The site on this target, a DUF2218 domain-containing protein from Pseudomonadota, poses a mixed chemical problem. Its helices present aromatic and aliphatic side chains, bordered by lysines and arginines, so a binder has to cover nonpolar surface while accommodating a largely positive rim.

Target sequence: MIASRGRVATPLAAAYLGRLCKHFAKKVPATWDETRGAADFPFGRCEMEATAEALLFRCAAPDAKALDRLQSVISLHVGMFTKRAPLIVAWTPGDALESH

Starting design, a 93-residue minibinder: QKYLTEEEYDKAMEIIADILLLVQIAEASEEASAEMAKIFTEMMKLYELNKDNPEQMAEVKRLGRRILAVAGKIKKMPDELRKLRKKAEKYFN

Here is the predicted structure of the unmutated complex.
């Protein structure tokens, strides 16, 4: 497994986490609470955490192609839920593991 | 009807996002999903910038018909895609 992490700066992270997890749950296994969530895609797993300042993502996939697919799906769908300027996910490559 | 109300737009775009997620998960076509994502991004931009402009609402609806047409060419999961496309198409006529 290789990993990456993503960050969206927002004071509304908990609200967006719930909306995003609810959306993913329509098509993939997903669970969430007020501040954490996870979604299992065919090509990898995305874990989510809401802080006061950011929505955080931790992605894991079998290879770089699968990780790129997972990141692309998340980035697009995060951007789709805003009616104003799209939220943009800043991705950090797999050497920045969330477990650290 | 030249306008989408905010409620109609929200409902339509949620259905379009469901279609996109389904296409992306299935790896039905990288070209189709990329084209749909591009159109979807343009629809959001045009709607937000020009929501009270009837000419721009016609373009948003045209883009909606176009994104549904791209989805209609996908052969994987035809029943699921057909159901979702039918739910969305009324907003773009």
């Amino acid at each position: 497994m290789i990993a990456s992490r993503g960050r969206v700066a927002t004071p509304l992270a908990a609200a967006y986490l719930g909306r995003l997890c609810k959306h993913f749950a329509k098509k993939v296994p997903a669970t969430w609470d007020e501040t954490r969530g996870a979604a299992d895609f065919p090509f990898g797993r995305c874990e989510m955490e809401a802080t006061a300042e950011a929505l955080l993502f931790r992605c894991a996939a079998p290879d770089a192609k699968a990780l790129d697919r997972l990141q692309s799906v998340i980035s697009l769908h995060v951007g789709m839920f805003t009616k104003r300027a799209p939220l943009i996910v800043a991705w950090t490559p797999g050497d920045a593991l969330e477990s650290h | 009807q030249k306008y989408l109300t905010e409620e109609e737009y929200d409902k339509a775009m949620e259905i379009i996002a469901d279609i996109l997620l389904l296409v992306q998960i299935a790896e039905a076509s990288e070209e189709a999903s990329a084209e749909m994502a591009k159109i979807f991004t343009e629809m959001m931009k045009l709607y937000e910038l020009n929501k009270d402009n009837p000419e721009q609402m016609a373009e948003v609806k045209r883009l909606g018909r176009r994104i549904l047409a791209v989805a209609g060419k996908i052969k994987k999961m035809p029943d699921e895609l057909r159901k979702l496309r039918k739910k969305a198409e009324k907003y773009f006529n």

All structures and outcomes here came from a structure prediction model, and none was tested experimentally. In each trial a script made several replacements in the parent, the best design up to that point.

Trial 1 introduced E14D, A17K, L22M and E30M, and predicted binding was much weaker. The model could no longer place the binder with confidence. In the parent, the binder's first helix had set A17 against target M80, L22 against target K27 and E14 in a salt bridge with target K26. A long, charged lysine may have suited the methionine surface poorly, though its effect was not isolated.

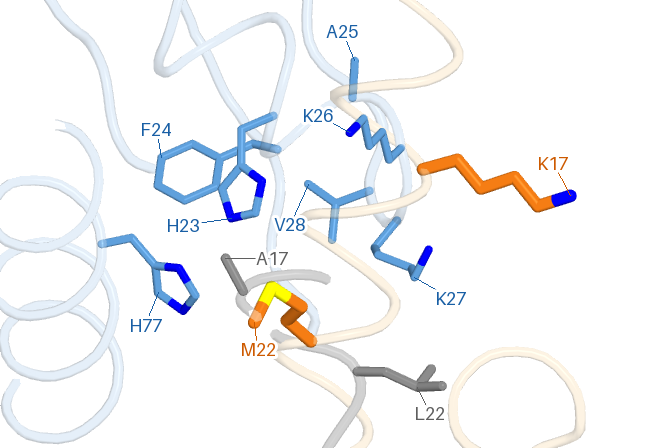
A17K and L22M laid onto the parent's pose near target H23, K26, K27 and H77, with old side chains in gray, new ones in orange and target residues in blue. Each close-up shows one of several predicted models, with close polar atoms joined by dashes; the discussion ignores those that don't recur across predictions.

Trial 2 combined D18E, Q24V and E27Q, which left predicted binding about the same, and the parent was retained. The longer E18 kept the salt bridge to target K26 and also reached target K27. Valine gave up the hydrogen bonds of binder Q24 to target R69 and H77, but lay against F43, R69 and V73. Binder Q27 held R69 by a hydrogen bond instead of a salt bridge. Gains and losses apparently balanced.

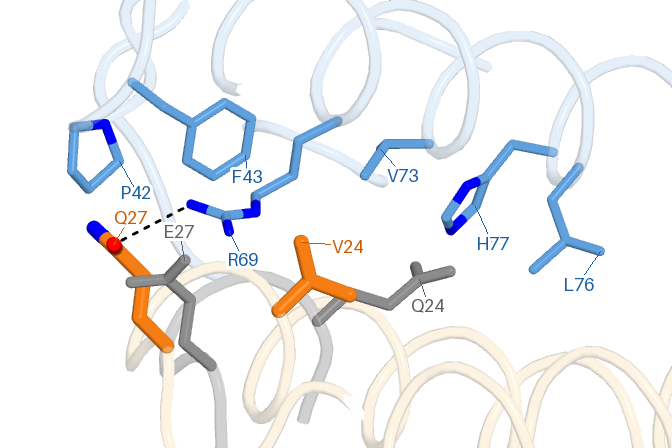
Q24V and E27Q with target F43, R69, V73 and H77.

With A17T, D18W and A37M in trial 3, the design was far less likely to bind, by the model. No reliable pose emerged. The replacements enlarged the alanines facing target M80 and L76, and put a bulky ring in place of the aspartate paired with target K26. Crowding and lost charge pairing were both plausible causes.

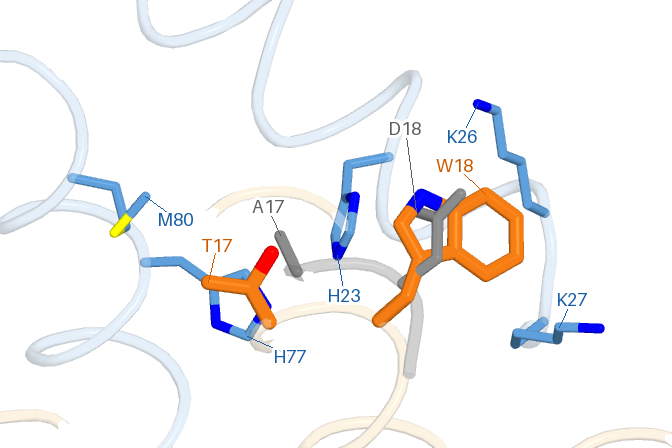
D18W and A17T with target H23, K26, K27 and M80.

Trial 4 tested L21I, I25H, E30Q and E48L. Predicted binding fell sharply, and the binder's position became uncertain. Binder L21 had nestled among target H23, F24, K27 and H77, and binder I25 against K27, V28, F41 and P42. Branching nearer the backbone at 21 or a polar ring at 25 could have spoiled this fit, while L48 removed the charge that had paired with target R84.

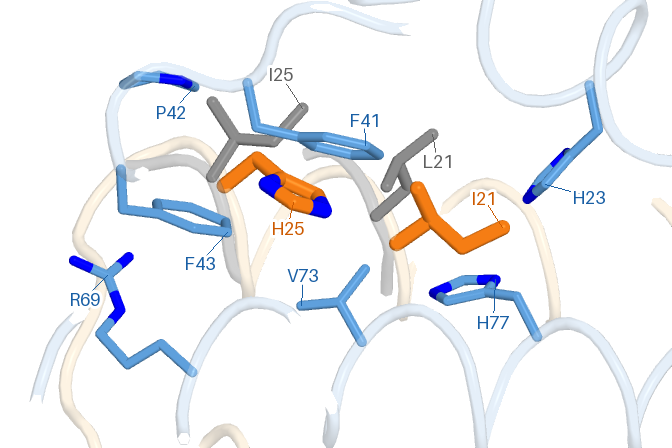
L21I and I25H laid onto the parent's pose near target H23, F41, P42 and H77.

In trial 5, E14R, Q24A and E48L gave weaker predicted binding. Binder R14 lost the salt bridge to target K26 and only grazed M80. A24 touched target F43 and R69 without the former hydrogen bonds, and L48 rested on target R84, A85 and P86 without an ionic pair. Removing acids from a basic rim may have contributed.

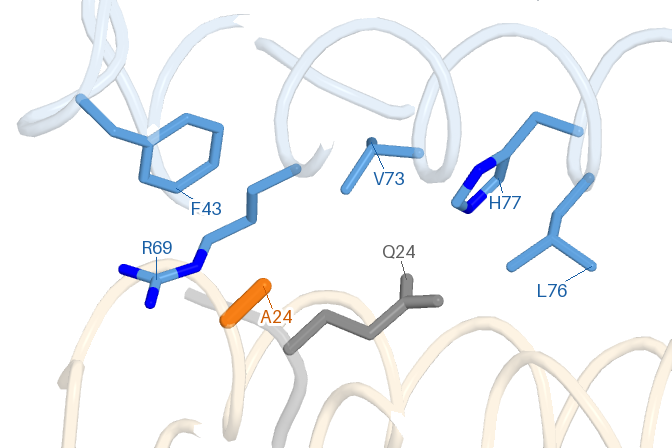
Q24A with target F43, R69, V73 and H77.

Trial 6 made A17Q, L20Q, L21I and E48D, and the model rated binding much less likely. It found no dependable arrangement of the chains. The glutamines put polar amides where the binder had met target M80 and L76, which probably suited those nonpolar residues badly. The leucine at binder position 21 had also been reshaped again.

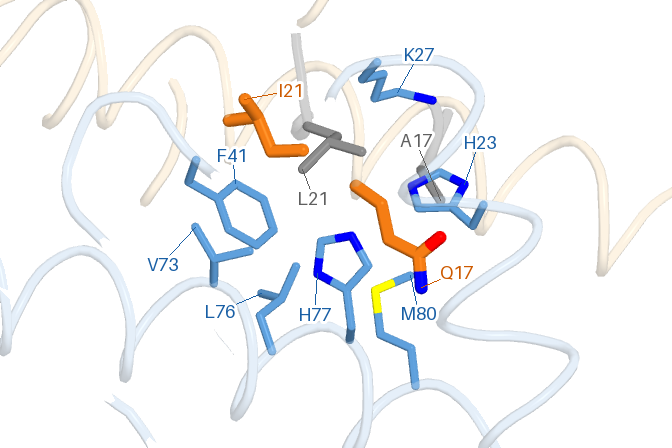
L21I and A17Q with target H23, K27, H77 and M80.

Trial 7 introduced A26N, N53D and E59H. Predicted binding was stronger, and this design became the parent. None of the original residues had held a steady contact, and among the new ones only binder N26 brushed the target, at R69. An unfavorable approach between binder K51 and target R84 disappeared, but direct contacts explained little of the gain.

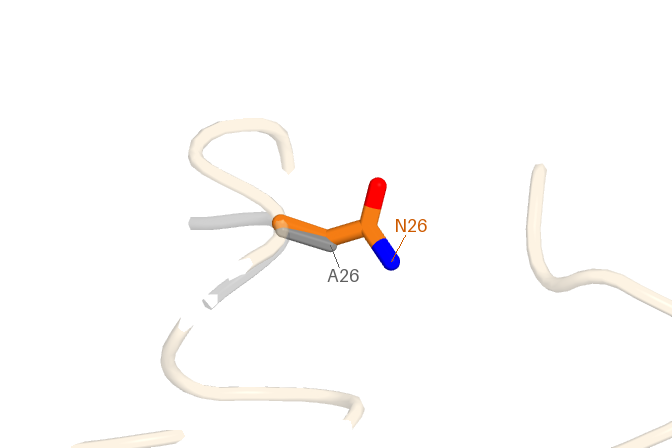
A26N, with no target residue close enough to be drawn.

L21H, E30G and E48I followed in trial 8, with far weaker predicted binding. The complex had no trustworthy pose. Histidine replaced the binder leucine lying against target H23, F24 and K27, glycine removed a salt bridge to target K65, and isoleucine replaced a glutamate hydrogen-bonded to the backbone of target R84. Any of these could have mattered.

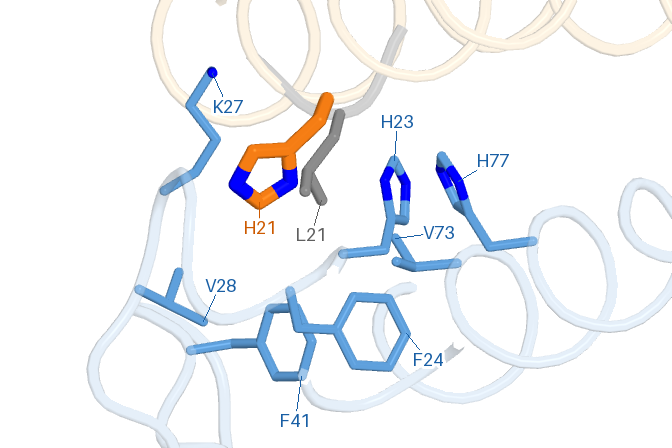
L21H laid onto the parent's pose near target H23, F24 and K27.

Trial 9 carried Y9F, S33Y and E35K and was less likely to bind, by the model. New contacts did form, from binder F9 to target K83 and from binder Y33 to target S72, while K35 stayed clear of the target. However, binder E14 lost target K26, L21 lost H23, and Q24 lost its backbone hydrogen bond to R69. The additions may have unsettled the first helix.

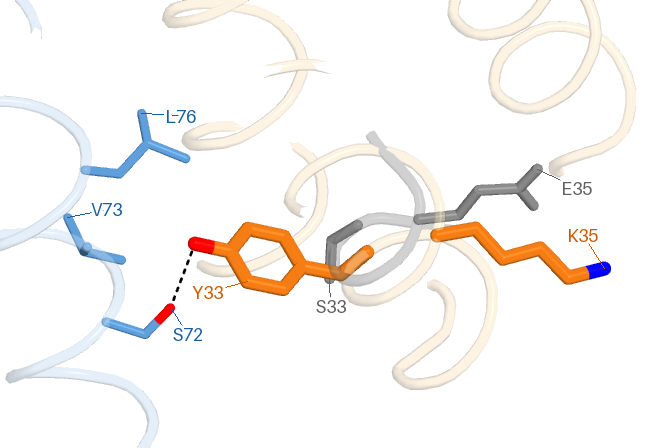
S33Y and E35K with target S72, V73 and L76.

Trial 10 made D10V, L20M, Q24N and E30D without an appreciable change in predicted binding, so the parent stayed. Binder V10 gave up the salt bridge to target K83, and M20 barely reached target L76. Binder N24 hydrogen-bonded to target R69, and D30 formed a salt bridge with the same arginine. These contacts may have offset the losses, which included the ionic pairing with target K26.

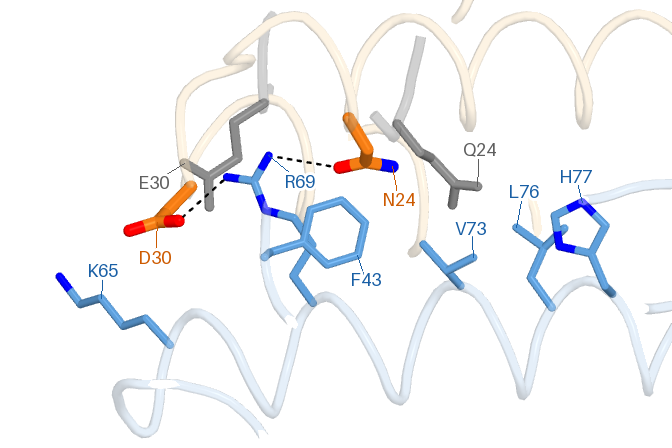
Q24N and E30D with target F43, K65 and R69.

When trial 11 introduced A17E, L21K and E80D, predicted binding weakened greatly. The model did not settle on a pose. Charges now occupied binder positions that had faced target M80 and the cluster around target F24, where shedding water would probably be costly. The binder's E80, which had paired with target K27, was also shortened.

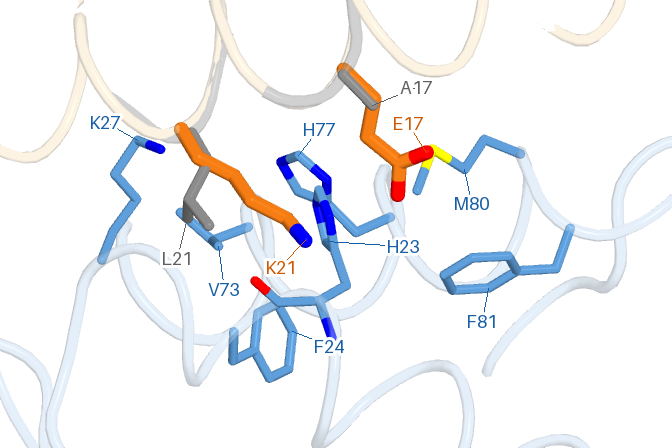
A17E and L21K laid onto the parent's pose near target H23, F24, K27 and M80.

Trial 12, with E6K, L21Y, F40M and E80A, was much less likely to bind, by the model. Its placement was unresolved. The replacements removed the acids paired with target K83 and K27 and the ring covering target L76 and M80. Tyrosine may have been too large at binder position 21, but isoleucine had fared no better, suggesting a need for leucine's particular shape.

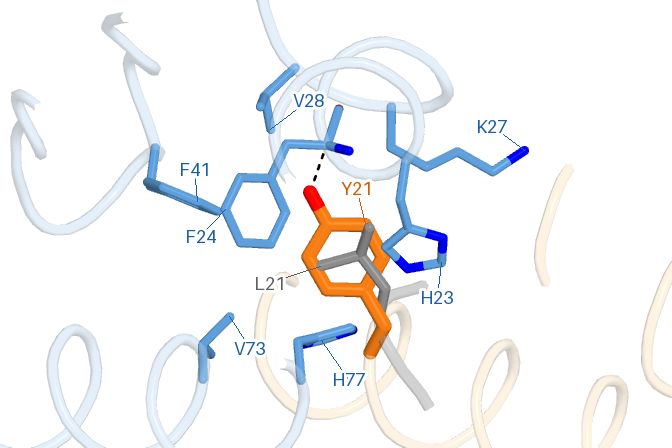
L21Y with target H23, F24, K27 and H77.

Trial 13 combined A17T, D18L and E48D, and predicted binding dropped steeply. No convincing pose was obtained. Leucine could not reproduce the hydrogen bond of binder D18 to target H23 or its salt bridge to K26. Every larger residue tried at binder position 17 had now accompanied a lost pose, consistent with limited room beside target M80.

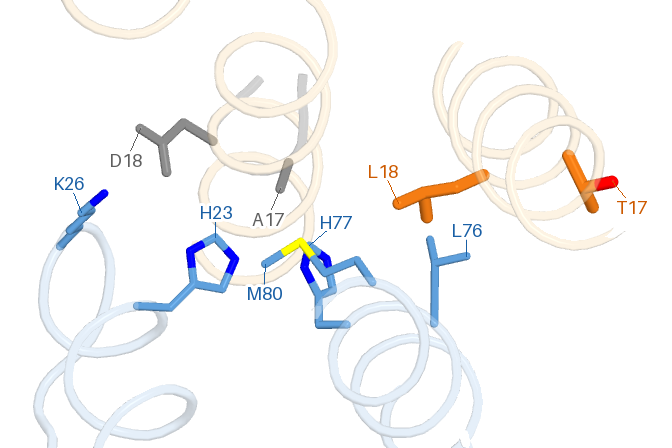
A17T and D18L laid onto the parent's pose near target H23, K26 and M80.

In trial 14, L22K, E27L and R66E strengthened predicted binding and were carried forward. Binder K22 still lay against target K27, while L27 made fuller contact with target R69 than the glutamate had. The pose shifted, bringing E66 in the binder's third helix onto target L76, and binder L4 and Y9 into hydrogen bonds with target K83 and T82. Binder E6, D10 and E14 lost their salt bridges, so the gain probably reflected the new seating as a whole.

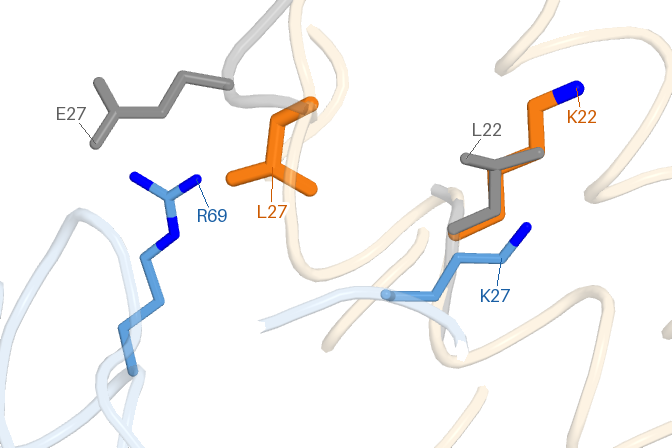
L22K and E27L with target K27 and R69.

Trial 15 tested E35N, K45A, Q56A and K75E. The design was more likely to bind, by the model, and became the parent. Only binder position 56 touched the target, and alanine stayed against K83 while losing a hydrogen bond to its backbone. Elsewhere, binder E6 paired with target R84, N50 hydrogen-bonded to K83, and E55 to the backbone of A85. A smaller side chain or the more negative net charge may have helped the binder approach this basic loop.

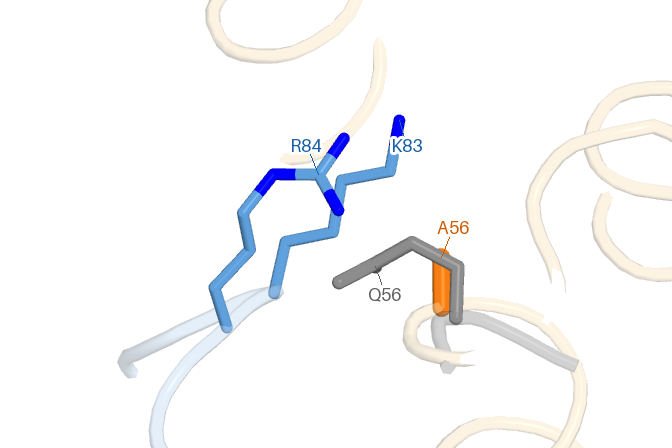
Q56A with target K83 and R84.

Trial 16 introduced Q24L, N50E and E66K, and predicted binding was weaker. Binder L24 kept the backbone hydrogen bond to target R69 and the contact with V73, but lost the hydrogen bonds to S72 and H77. E50 gained a salt bridge to target K83, and K66 remained on L76. Since valine had been tolerated at 24 in trial 2, the glutamine may have mattered more in the shifted pose, or the added positive charge at 66 may have been responsible.

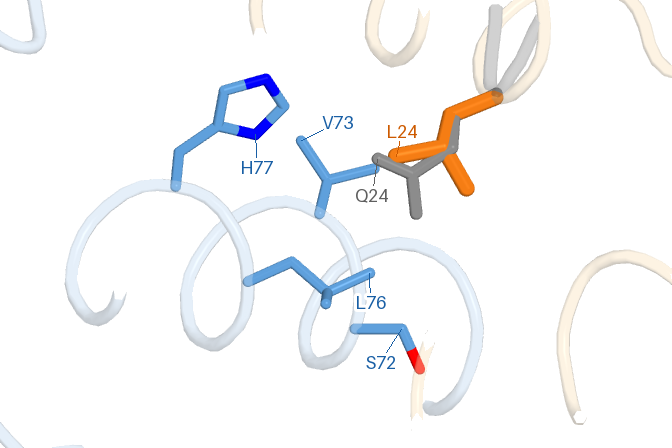
Q24L with target S72, V73, L76 and H77.

L20Y, K22V, L27A and H59L in trial 17 produced much weaker predicted binding. Binder Y20 lay against target S72, V73 and L76, abandoning H77 and M80. The smaller V22 scarcely met target K27, and A27 lost R69. Binder H59 had by now been hydrogen-bonding to the backbone of target G79 and T82 while touching K83 and P86, whereas leucine only skimmed K83. The decline probably reflected losses along the whole interface.

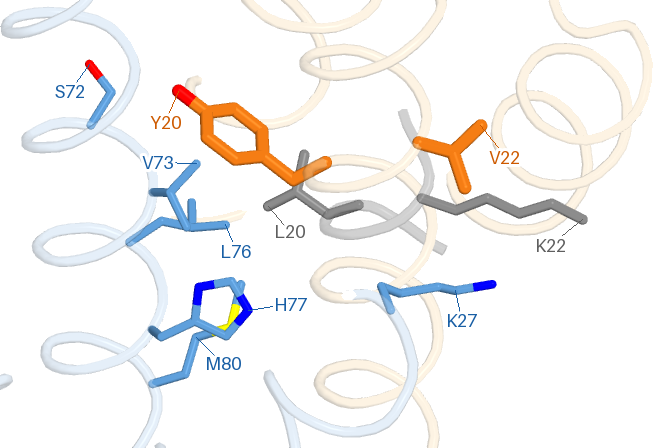
L20Y and K22V with target K27, S72, L76 and M80.

The best design overall came from trial 15 and carried the replacements of trials 7, 14 and 15. Its predicted binding was far stronger than that of the start, and its interface was modelled with confidence.

Final design: QKYLTEEEYDKAMEIIADILLKVQINLASEEASANMAKIFTEMMALYELNKDDPEAMAHVKRLGREILAVAGKIEKMPDELRKLRKKAEKYFN

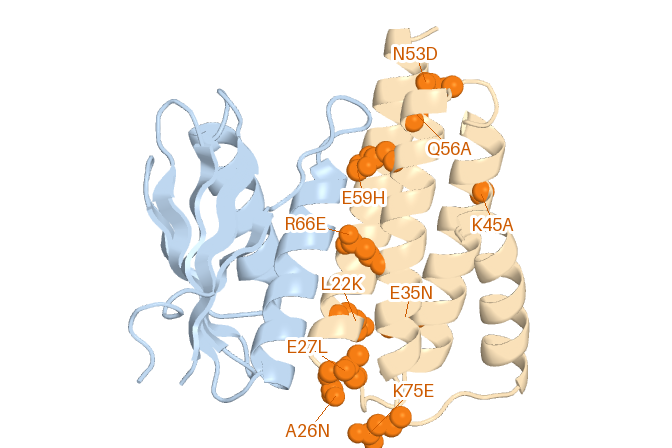
The final complex, with the target in pale blue, the binder in pale orange and side chains that differ from the start as orange spheres.

The predictions favored a nonpolar core on the binder's first helix: L21 among target H23, F24, K27 and H77, L20 across L76, H77 and M80, and I25 against V28 and F41 to F43, with a small alanine at binder position 17. Binder M13, I16, L63 and I67 extended the cover over target M80 and L76. Polar groups suited the margins, with binder Q24 bonding to target S72 and H77, and binder H59 to the backbone of G79 and T82. Acids matched the rim, with binder D18 at target K26 and binder E6, D53 and E55 around K83 and R84, although a leucine served beside target R69 and individual salt bridges could be traded away. The changes to avoid, by the model, were enlarging binder A17 and replacing L21. Neither was tested alone, but every variant that lost its pose had altered at least one of them.